# An antibody Fv against an actinomycete acyl carrier protein

Target, an acyl carrier protein from Actinomycetes: MDRNLIRERVVAMLSETLEIPQEELSDEQIDLRDDLGMTSIDFVDLIELLEGHLGRTVNPEELVDVRTIGDAVDLVIALLSSDTIAPGNA

Starting Fv: VH: EVQLQQSGPELVKPGASVKMSCKASGYTFTDYFIHWVKQKPGQGLEWIGYINPKDGKTKYNEKFKGKATLTSDKSSSTAYMELSSLTSEDSAVYYCARANIFGYWGQGTLVTVSA VL: DIVMTQSPATLSVTPGDRVSLSCRASQSVYFFLHWYRQKSHESPRLLIKYASTLESGIPSRFSGSGSGSDFTLSINSVEPEDVGVYYCQNSNSMPTTFGSGTKLEIK

Structure prediction before any mutation:
């Protein structure tokens, strides 16, 4: 999987959800809480969007280490890779 | 092993309704969406919609709004599709499939609409 | 809705041939493009997910490439069991959409 394409998709999702232009989301070190002001409600909304895109539930424990845009991209890579290997959830 | 077992073939008259089932086993039913896909004889695949068994939320292809109704029953791990006001254009095989990437499909339910 | 255009409509080959099947999306689907084979009187079977990831249990002669809007399914050396109709699927957005299919035949 091309990491740049996954980043583009993640940035598009963040941009739509947070109503922030994509060009402001180009730095992977941007902190979701401290720089973008994401709340717990925003995280729940993004999880629901991600679940709808994947067609399955996402376990909250999978989100524990997500602080930056780069972490979000890495999470999506991990989720897509688990769909590749294991049939289970969580 | 994951299985999606669909109900048997239906022979129905125009104007009637039919309700078919898709029983899931081998996994936690509420963890994955169930999609429905139409295939007319000798033709391609057409997405009808999905249901999220966890909360009952549905999404429909606009072409099938008013034609198809998707429901599910957590206690029996079964998804359902009802087709209403049947015409000959509804004669097809209908598949259920799991998730958004269809690694698991039911065997299909043949619906034949005949006068 | 994203339109998925497959070509050719029919492909007649000899066992052992290398073949390529094309799928083009009307707008970017990133890598959310999946390939299925449907044999006569059977349910479709997932071959390739996320453009290039081989599904478990699928022979290594199958491979996928491409991203964005232009995708290819390749069969390195066609076998008689590969006869069927091949479909691509967009899962980037709803409605999820399929191409019209490429029928693979053995001469």
């Amino acid at each position: 999987m091309d990491r740049n394409l996954i980043r583009e998709r993640v940035v598009a999702m963040l941009s739509e959800t947070l109503e922030i232009p994509q060009e402001e989301l180009s730095d992977e070190q941007i902190d979701l809480r401290d720089d973008l002001g994401m709340t717990s409600i925003d995280f729940v909304d993004l999880i629901e969007l991600l679940e709808g895109h994947l067609g399955r539930t996402v376990n909250p424990e999978e989100l524990v280490d997500v602080r930056t845009i780069g972490d979000a991209v890495d999470l999506v890579i991990a989720l897509l890779s688990s769909d590749t290997i294991a049939p289970g959830n969580a | 092993e994951v299985q999606l077992q669909q109900s048997g073939p239906e022979l129905v008259k125009p104007g009637a309704s039919v309700k078919m089932s898709c029983k899931a086993s081998g996994y936690t039913f509420t963890d994955y969406f169930i999609h429905w896909v139409k295939q007319k004889p000798g033709q391609g695949l057409e997405w009808i919609g999905y249901i999220n068994p966890k909360d009952g939320k549905t999404k429909y292809n606009e072409k099938f709004k008013g034609k198809a109704t998707l429901t599910s029953d957590k206690s029996s791990s079964t998804a359902y599709m009802e087709l209403s006001s049947l015409t000959s254009e509804d004669s097809a095989v209908y598949y259920c499939a799991r998730a958004n990437i269809f690694g698991y499909w039911g065997q299909g339910t043949l619906v034949t609409v005949s006068a | 809705d994203i339109v998925m255009t497959q070509s050719p409509a029919t492909l007649s080959v000899t066992p052992g041939d290398r073949v390529s099947l094309s799928c083009r999306a009307s707008q970017s689907v990133y890598f959310f493009l999946h390939w299925y084979r449907q044999k006569s009187h059977e349910s479709p079977r997932l071959l390739i997910k996320y453009a290039s990831t081989l599904e478990s249990g699928i022979p290594s002669r199958f491979s996928g490439s491409g991203s964005g809007s232009d995708f290819t399914l390749s069969i390195n050396s066609v076998e008689p069991e590969d006869v069927g109709v091949y479909y691509c699927q967009n899962s980037n957005s709803m409605p999820t959409t399929f191409g019209s299919g490429t029928k693979l035949e053995i001469k």

The site spans three helical patches (Leu5 to Ala12, Glu48 to Leu54, and Leu80 to Thr84) and nearby loop residues, including Met1 and Gly55 to Thr57. H: and L: mark the antibody's heavy and light chains, each numbered sequentially, and unprefixed residues belong to the target. All structures and binding effects are computed rather than measured, so they may be mistaken.

## The light chain at Arg9 and His53

L:N92D, in CDR-L3, outperforms the starting design in silico. L:Asn92 hydrogen-bonds to Arg9, whereas the aspartate packs against it, forms a salt bridge and adds a backbone hydrogen bond with His53. Pairing the arginine with an opposite charge probably explains the gain. This mutant becomes the current lead.

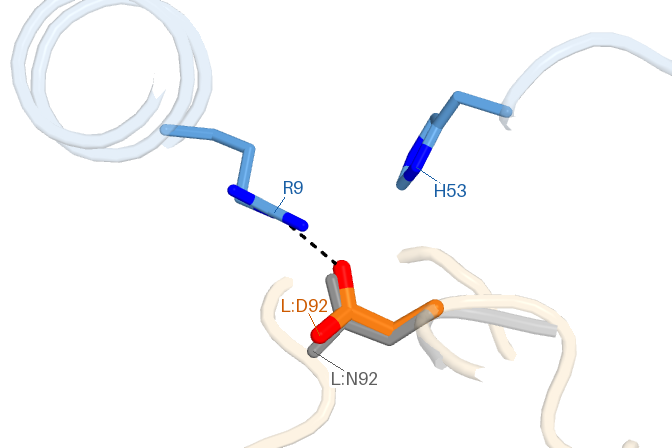
L:N92D beside Arg9 and His53, with the old side chain gray, the new one orange and target residues blue. In every panel, a dashed line is a polar contact in that particular model; the description keeps to bonds found in a majority of the models.

L:F32Y, in CDR-L1, is predicted to destabilize the complex. L:Phe32 lies against Arg9, His53 and Leu80. Tyrosine hydrogen-bonds to His53 but no longer packs on Arg9. The new bond may not repay the cost of taking a hydroxyl out of water, and phenylalanine stays.

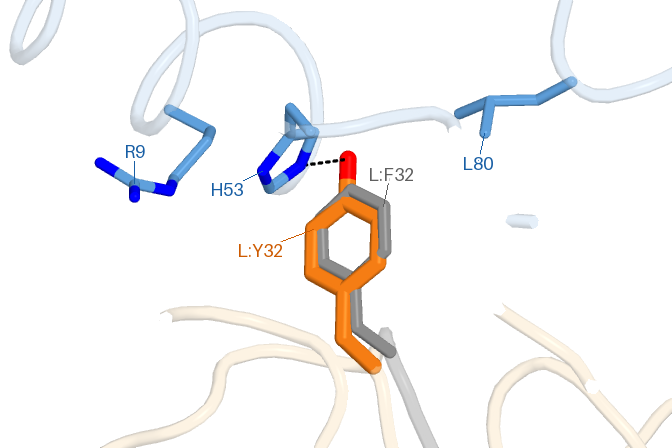
L:F32Y with Arg9, His53 and Leu80.

## CDR-H3 and the backbone around Leu54

H:A99K is expected to give a stronger binder than the current lead. Alanine only grazes Leu54 and Gly55. Lysine reaches far enough to hydrogen-bond to the Leu54 backbone, pack on Gly55 and form a salt bridge with Asp83. L:Tyr50 also settles against Asp83 and Thr84, while H:Asn100 gives up its bond to Gly52. A long cationic donor seems well matched to backbone oxygen and a carboxylate, and the substitution is carried forward.

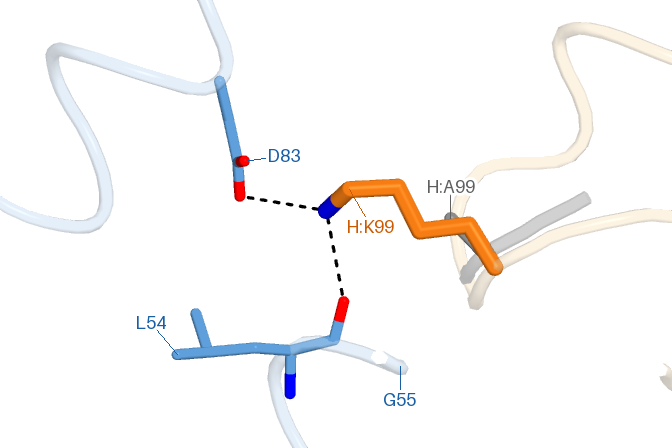
H:A99K with Leu54, Gly55 and Asp83.

Next door, H:N100D underperforms in silico by a wide margin. The asparagine hydrogen-bonds to the His53 backbone and rests on Leu54 and Gly55, but aspartate makes only faint contact there. H:Lys99 loses its bonds to Leu54 and Asp83, and L:Lys49 its bond to the Asp83 backbone. The likely cause is that a hydrogen-bond donor gives way to a negative charge close to Asp83. Asparagine is retained.

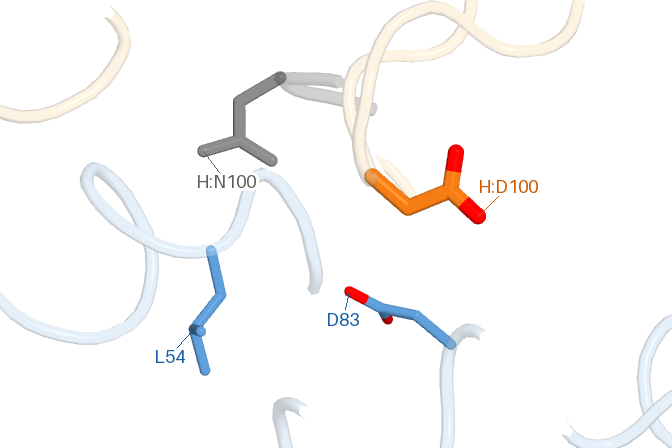
H:N100D near Leu54 and Asp83, with the old binder laid onto the new pose.

## From the Gly55 loop to Leu80

H:D31E, in CDR-H1, leaves predicted binding about the same. Both residues bond to Thr57 backbone to backbone, which needs no particular side chain. H:Tyr50 gains contact with Gly52 to no evident benefit, and the current lead stands.

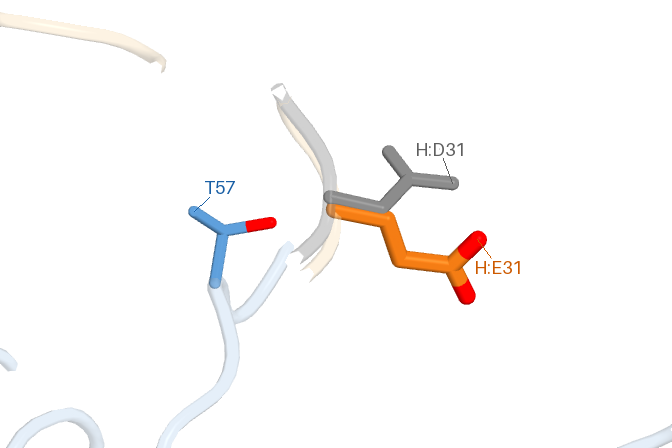
H:D31E next to Thr57.

The double mutant H:F33W + L:E55D is expected to be a weaker binder. H:Phe33 covers Glu51, Gly52, Gly55 and Arg56. Tryptophan keeps the backbone bond to Gly55 but loses Arg56. The H:Lys57 salt bridge to Glu48 and the H:Lys99 bond to Leu54 also go, although H:Asn100 regains Gly52. L:55, in CDR-L2, has no stable target contact in either form. The larger ring may shift the heavy chain, but this mutant alone cannot separate the substitutions. Neither is kept.

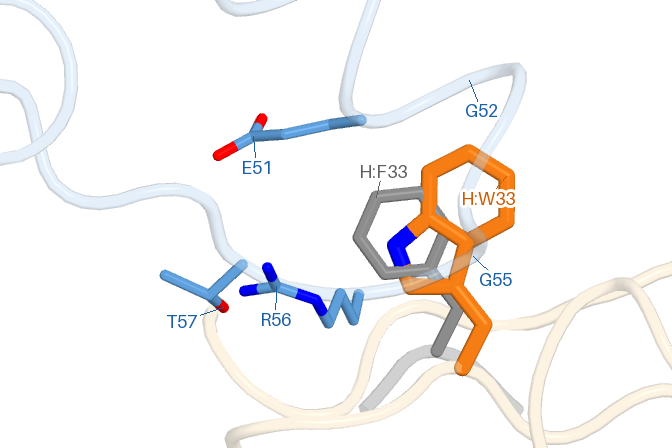
H:F33W with Glu51, Gly52, Gly55, Arg56 and Thr57.

L:F32Y, now tested with H:Lys99 present, again underperforms in silico. Both rings pack on His53 and Leu80, and tyrosine again adds a hydrogen bond to His53. This time there is no Arg9 contact to lose, which suggests that the hydroxyl itself is a poor fit. L:Phe32 remains.

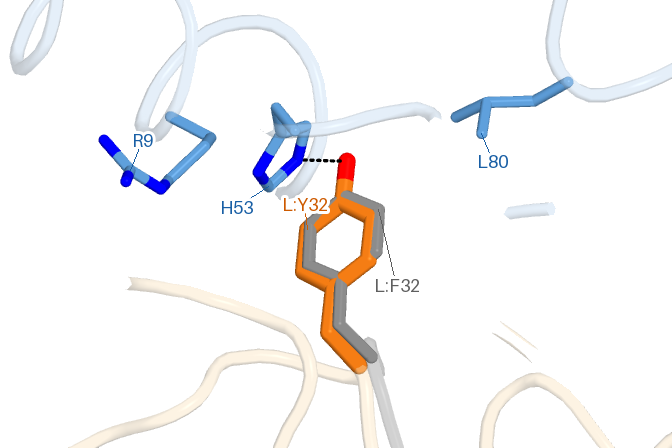
L:F32Y in the H:Lys99 background, with Arg9, His53 and Leu80.

With H:K54Q, in CDR-H2, the computed stability of the complex hardly moves. Glutamine leans on Thr57 as lysine does, and L:Phe32 picks up Arg9. The positive charge seems unnecessary for this contact, and the substitution is not adopted.

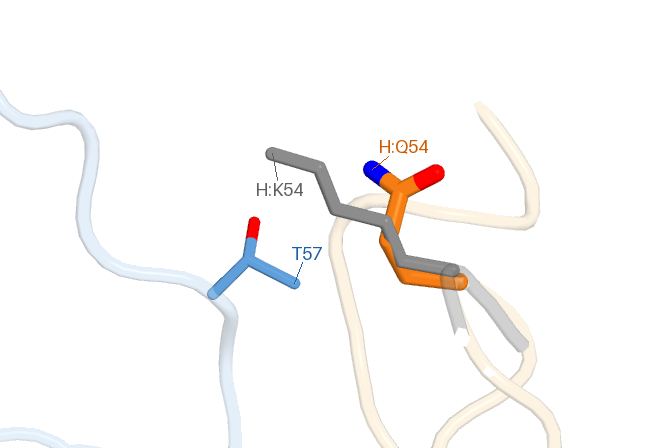
H:K54Q beside Thr57.

## CDR-L1, CDR-L2 and the terminal helices

L:Y30G performs on a par with the current lead in silico. Tyrosine packs on Glu8 and Arg9, while glycine merely brushes Leu5 and Arg9. L:Phe31 loses Leu80, L:Phe32 loses His53, H:Lys99 loses its Leu54 bond, and H:Asp55 approaches the like-charged Glu48. The contacts do not explain why this costs so little. Tyrosine stays.

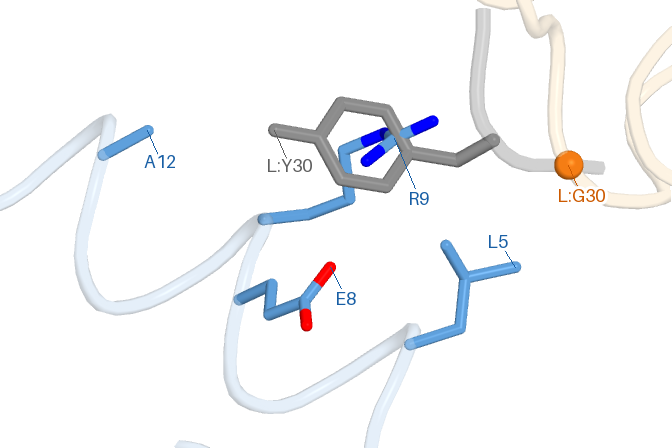
L:Y30G with Leu5, Glu8, Arg9 and Ala12.

H:Y104T + L:Y30V is predicted to destabilize the complex. Valine packs on Leu5 and Arg9 in place of tyrosine's Glu8 and Arg9, and H:104, in CDR-H3, has no persistent target contact before or after. L:Asp92 loses a backbone bond with Arg9, L:Phe31 loses Leu80, and H:Lys99 loses its Leu54 bond. Since glycine is tolerated at L:30, removing that ring is unlikely to be the whole cause. Valine's branching or an indirect effect of H:Thr104 could be responsible, and the pair is dropped.

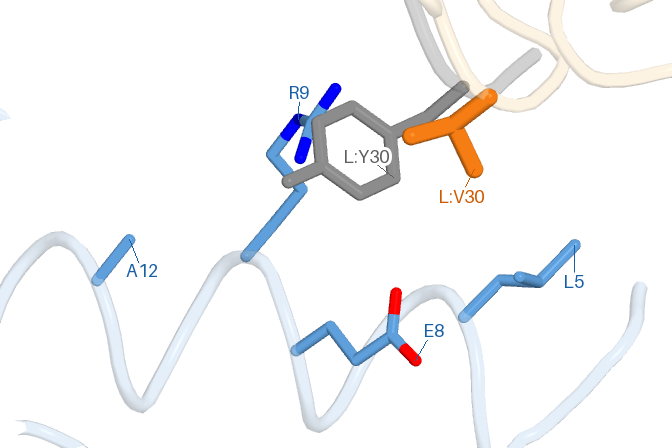
L:Y30V with Leu5, Glu8, Arg9 and Ala12.

L:E55D alone makes no appreciable difference in silico. Neither acid holds a contact with the target, and the current lead is unchanged. This points to tryptophan as the likelier liability in H:F33W + L:E55D.

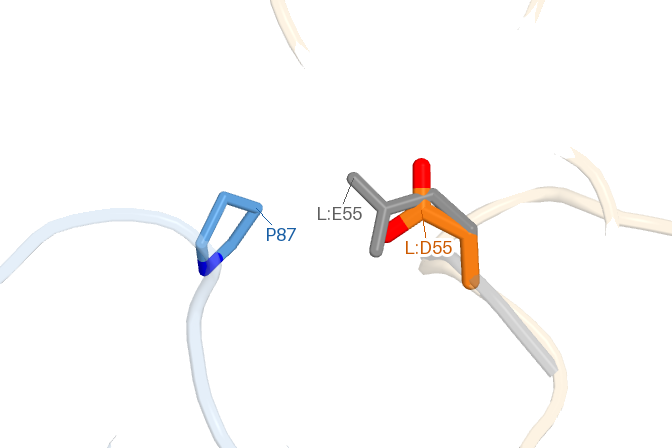
L:E55D with Pro87.

L:F31L + L:E55D outperforms the current lead in silico. L:Phe31 sits on a hydrophobic patch formed by Met1, Leu5, Ile6 and Leu80. Leucine keeps all but Leu80, and L:Asp55 remains out of contact. Because L:E55D is neutral alone, the gain probably comes from leucine. A smaller, flexible side chain may fit this aliphatic surface better than a rigid ring, though no new contact shows it. Both substitutions are carried forward.

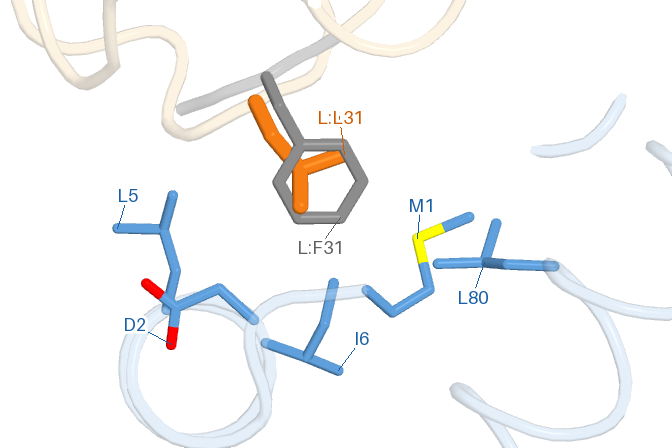
L:F31L with Met1, Asp2, Leu5, Ile6 and Leu80.

L:D55F is expected to bind about as well as the new lead. The ring finds no lasting partner on the target, consistent with a position outside the working interface. Aspartate stays.

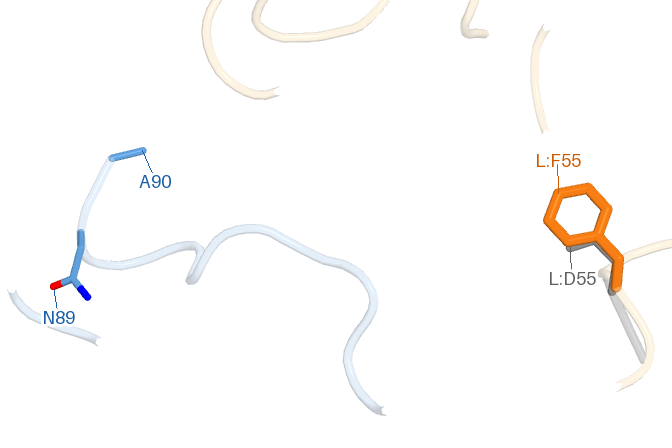
L:D55F with Asn89 and Ala90.

L:Y50Q, also in CDR-L2, has little predicted effect on stability. Tyrosine packs on Met1, Leu80 and Thr84 and hydrogen-bonds to Asp83, whereas glutamine only skims Met1 and Leu80. L:Phe32 gains Ile6, but L:Leu31 loses Met1 and H:Lys99 its Leu54 bond. These losses would suggest a penalty, so the result is unexplained. Tyrosine is kept.

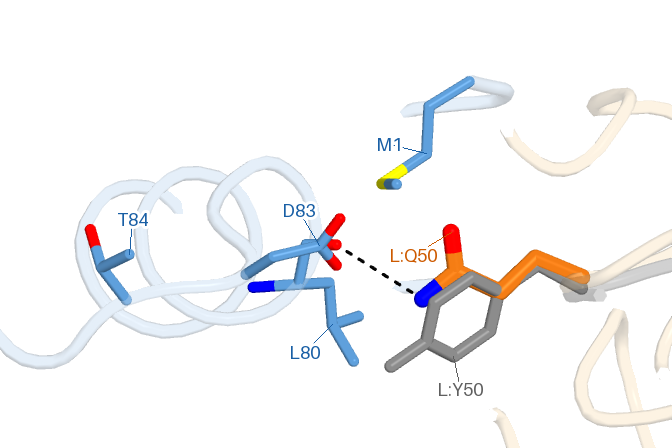
L:Y50Q with Met1, Leu80, Asp83 and Thr84.

## Around His53 and Thr84

H:N100F + L:K49H underperforms in silico. Phenylalanine packs on His53 but forfeits asparagine's backbone bond there and its contacts with Leu54 and Gly55. At framework position L:49, histidine touches Thr84 just as lysine does. H:Phe33 loses Gly52, L:Leu31 loses Met1 and L:Phe32 loses His53. A missing donor at H:100 would fit the H:N100D result, though a contribution from histidine cannot be excluded. The current lead stands.

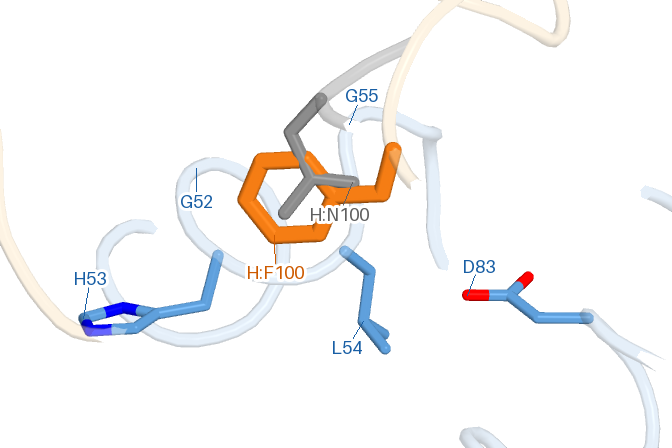
H:N100F with Gly52, His53, Leu54, Gly55 and Asp83.

A weaker binder is expected from L:K49D + L:S91R. Aspartate scarcely reaches Thr84, where lysine packs, and arginine in CDR-L3 makes no more of His53 than serine's glancing contact. L:Tyr50 loses Thr84, and L:Asp92 its backbone bond with Arg9. An acid near Asp83 and a bulky cation near Arg9 could each be unfavorable, but their effects are not separated. Neither is adopted.

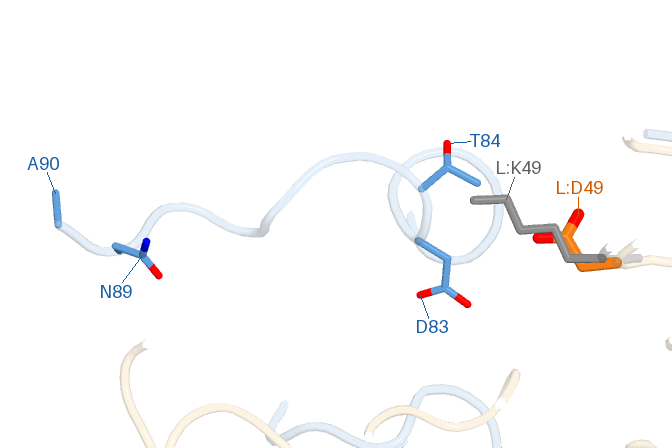
L:K49D with Asp83, Thr84, Asn89 and Ala90.

## The assembled interface

The best design is H:A99K + L:F31L + L:E55D + L:N92D. It far outperforms the starting Fv in silico, and its interface is predicted with confidence.

Final Fv: VH: EVQLQQSGPELVKPGASVKMSCKASGYTFTDYFIHWVKQKPGQGLEWIGYINPKDGKTKYNEKFKGKATLTSDKSSSTAYMELSSLTSEDSAVYYCARKNIFGYWGQGTLVTVSA VL: DIVMTQSPATLSVTPGDRVSLSCRASQSVYLFLHWYRQKSHESPRLLIKYASTLDSGIPSRFSGSGSGSDFTLSINSVEPEDVGVYYCQNSDSMPTTFGSGTKLEIK

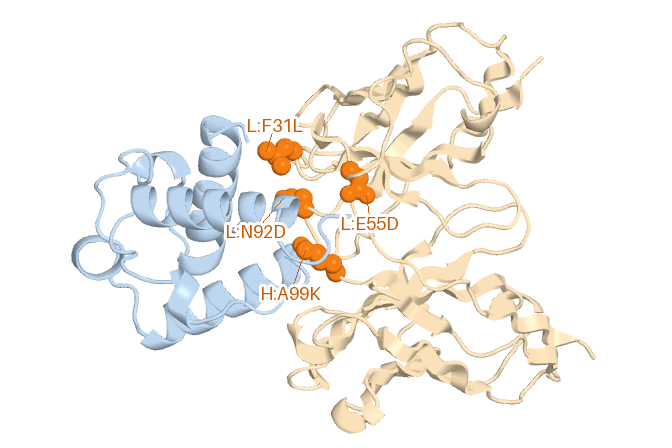
The final complex, with the target pale blue, the binder pale orange and side chains that differ from the start as orange spheres.

The predictions favor complementary charges at L:92, where an acid meets Arg9, and at H:99, where lysine reaches Asp83. At H:100 they favor asparagine, a small neutral donor for the His53 backbone. The hydrophobic contacts appear to suit leucine at L:31 against Met1, Leu5 and Ile6, and phenylalanine both at L:32 against His53 and Leu80 and at H:33 over Glu51 to Arg56. H:31, H:54, L:30, L:50 and L:55 each tolerate at least one replacement.

The models most clearly disfavor an acid at H:100 and a hydroxyl on the L:32 ring. Evidence from double mutants also cautions against larger side chains at H:33 and H:100 and, less certainly, against an acid at L:49 together with arginine at L:91.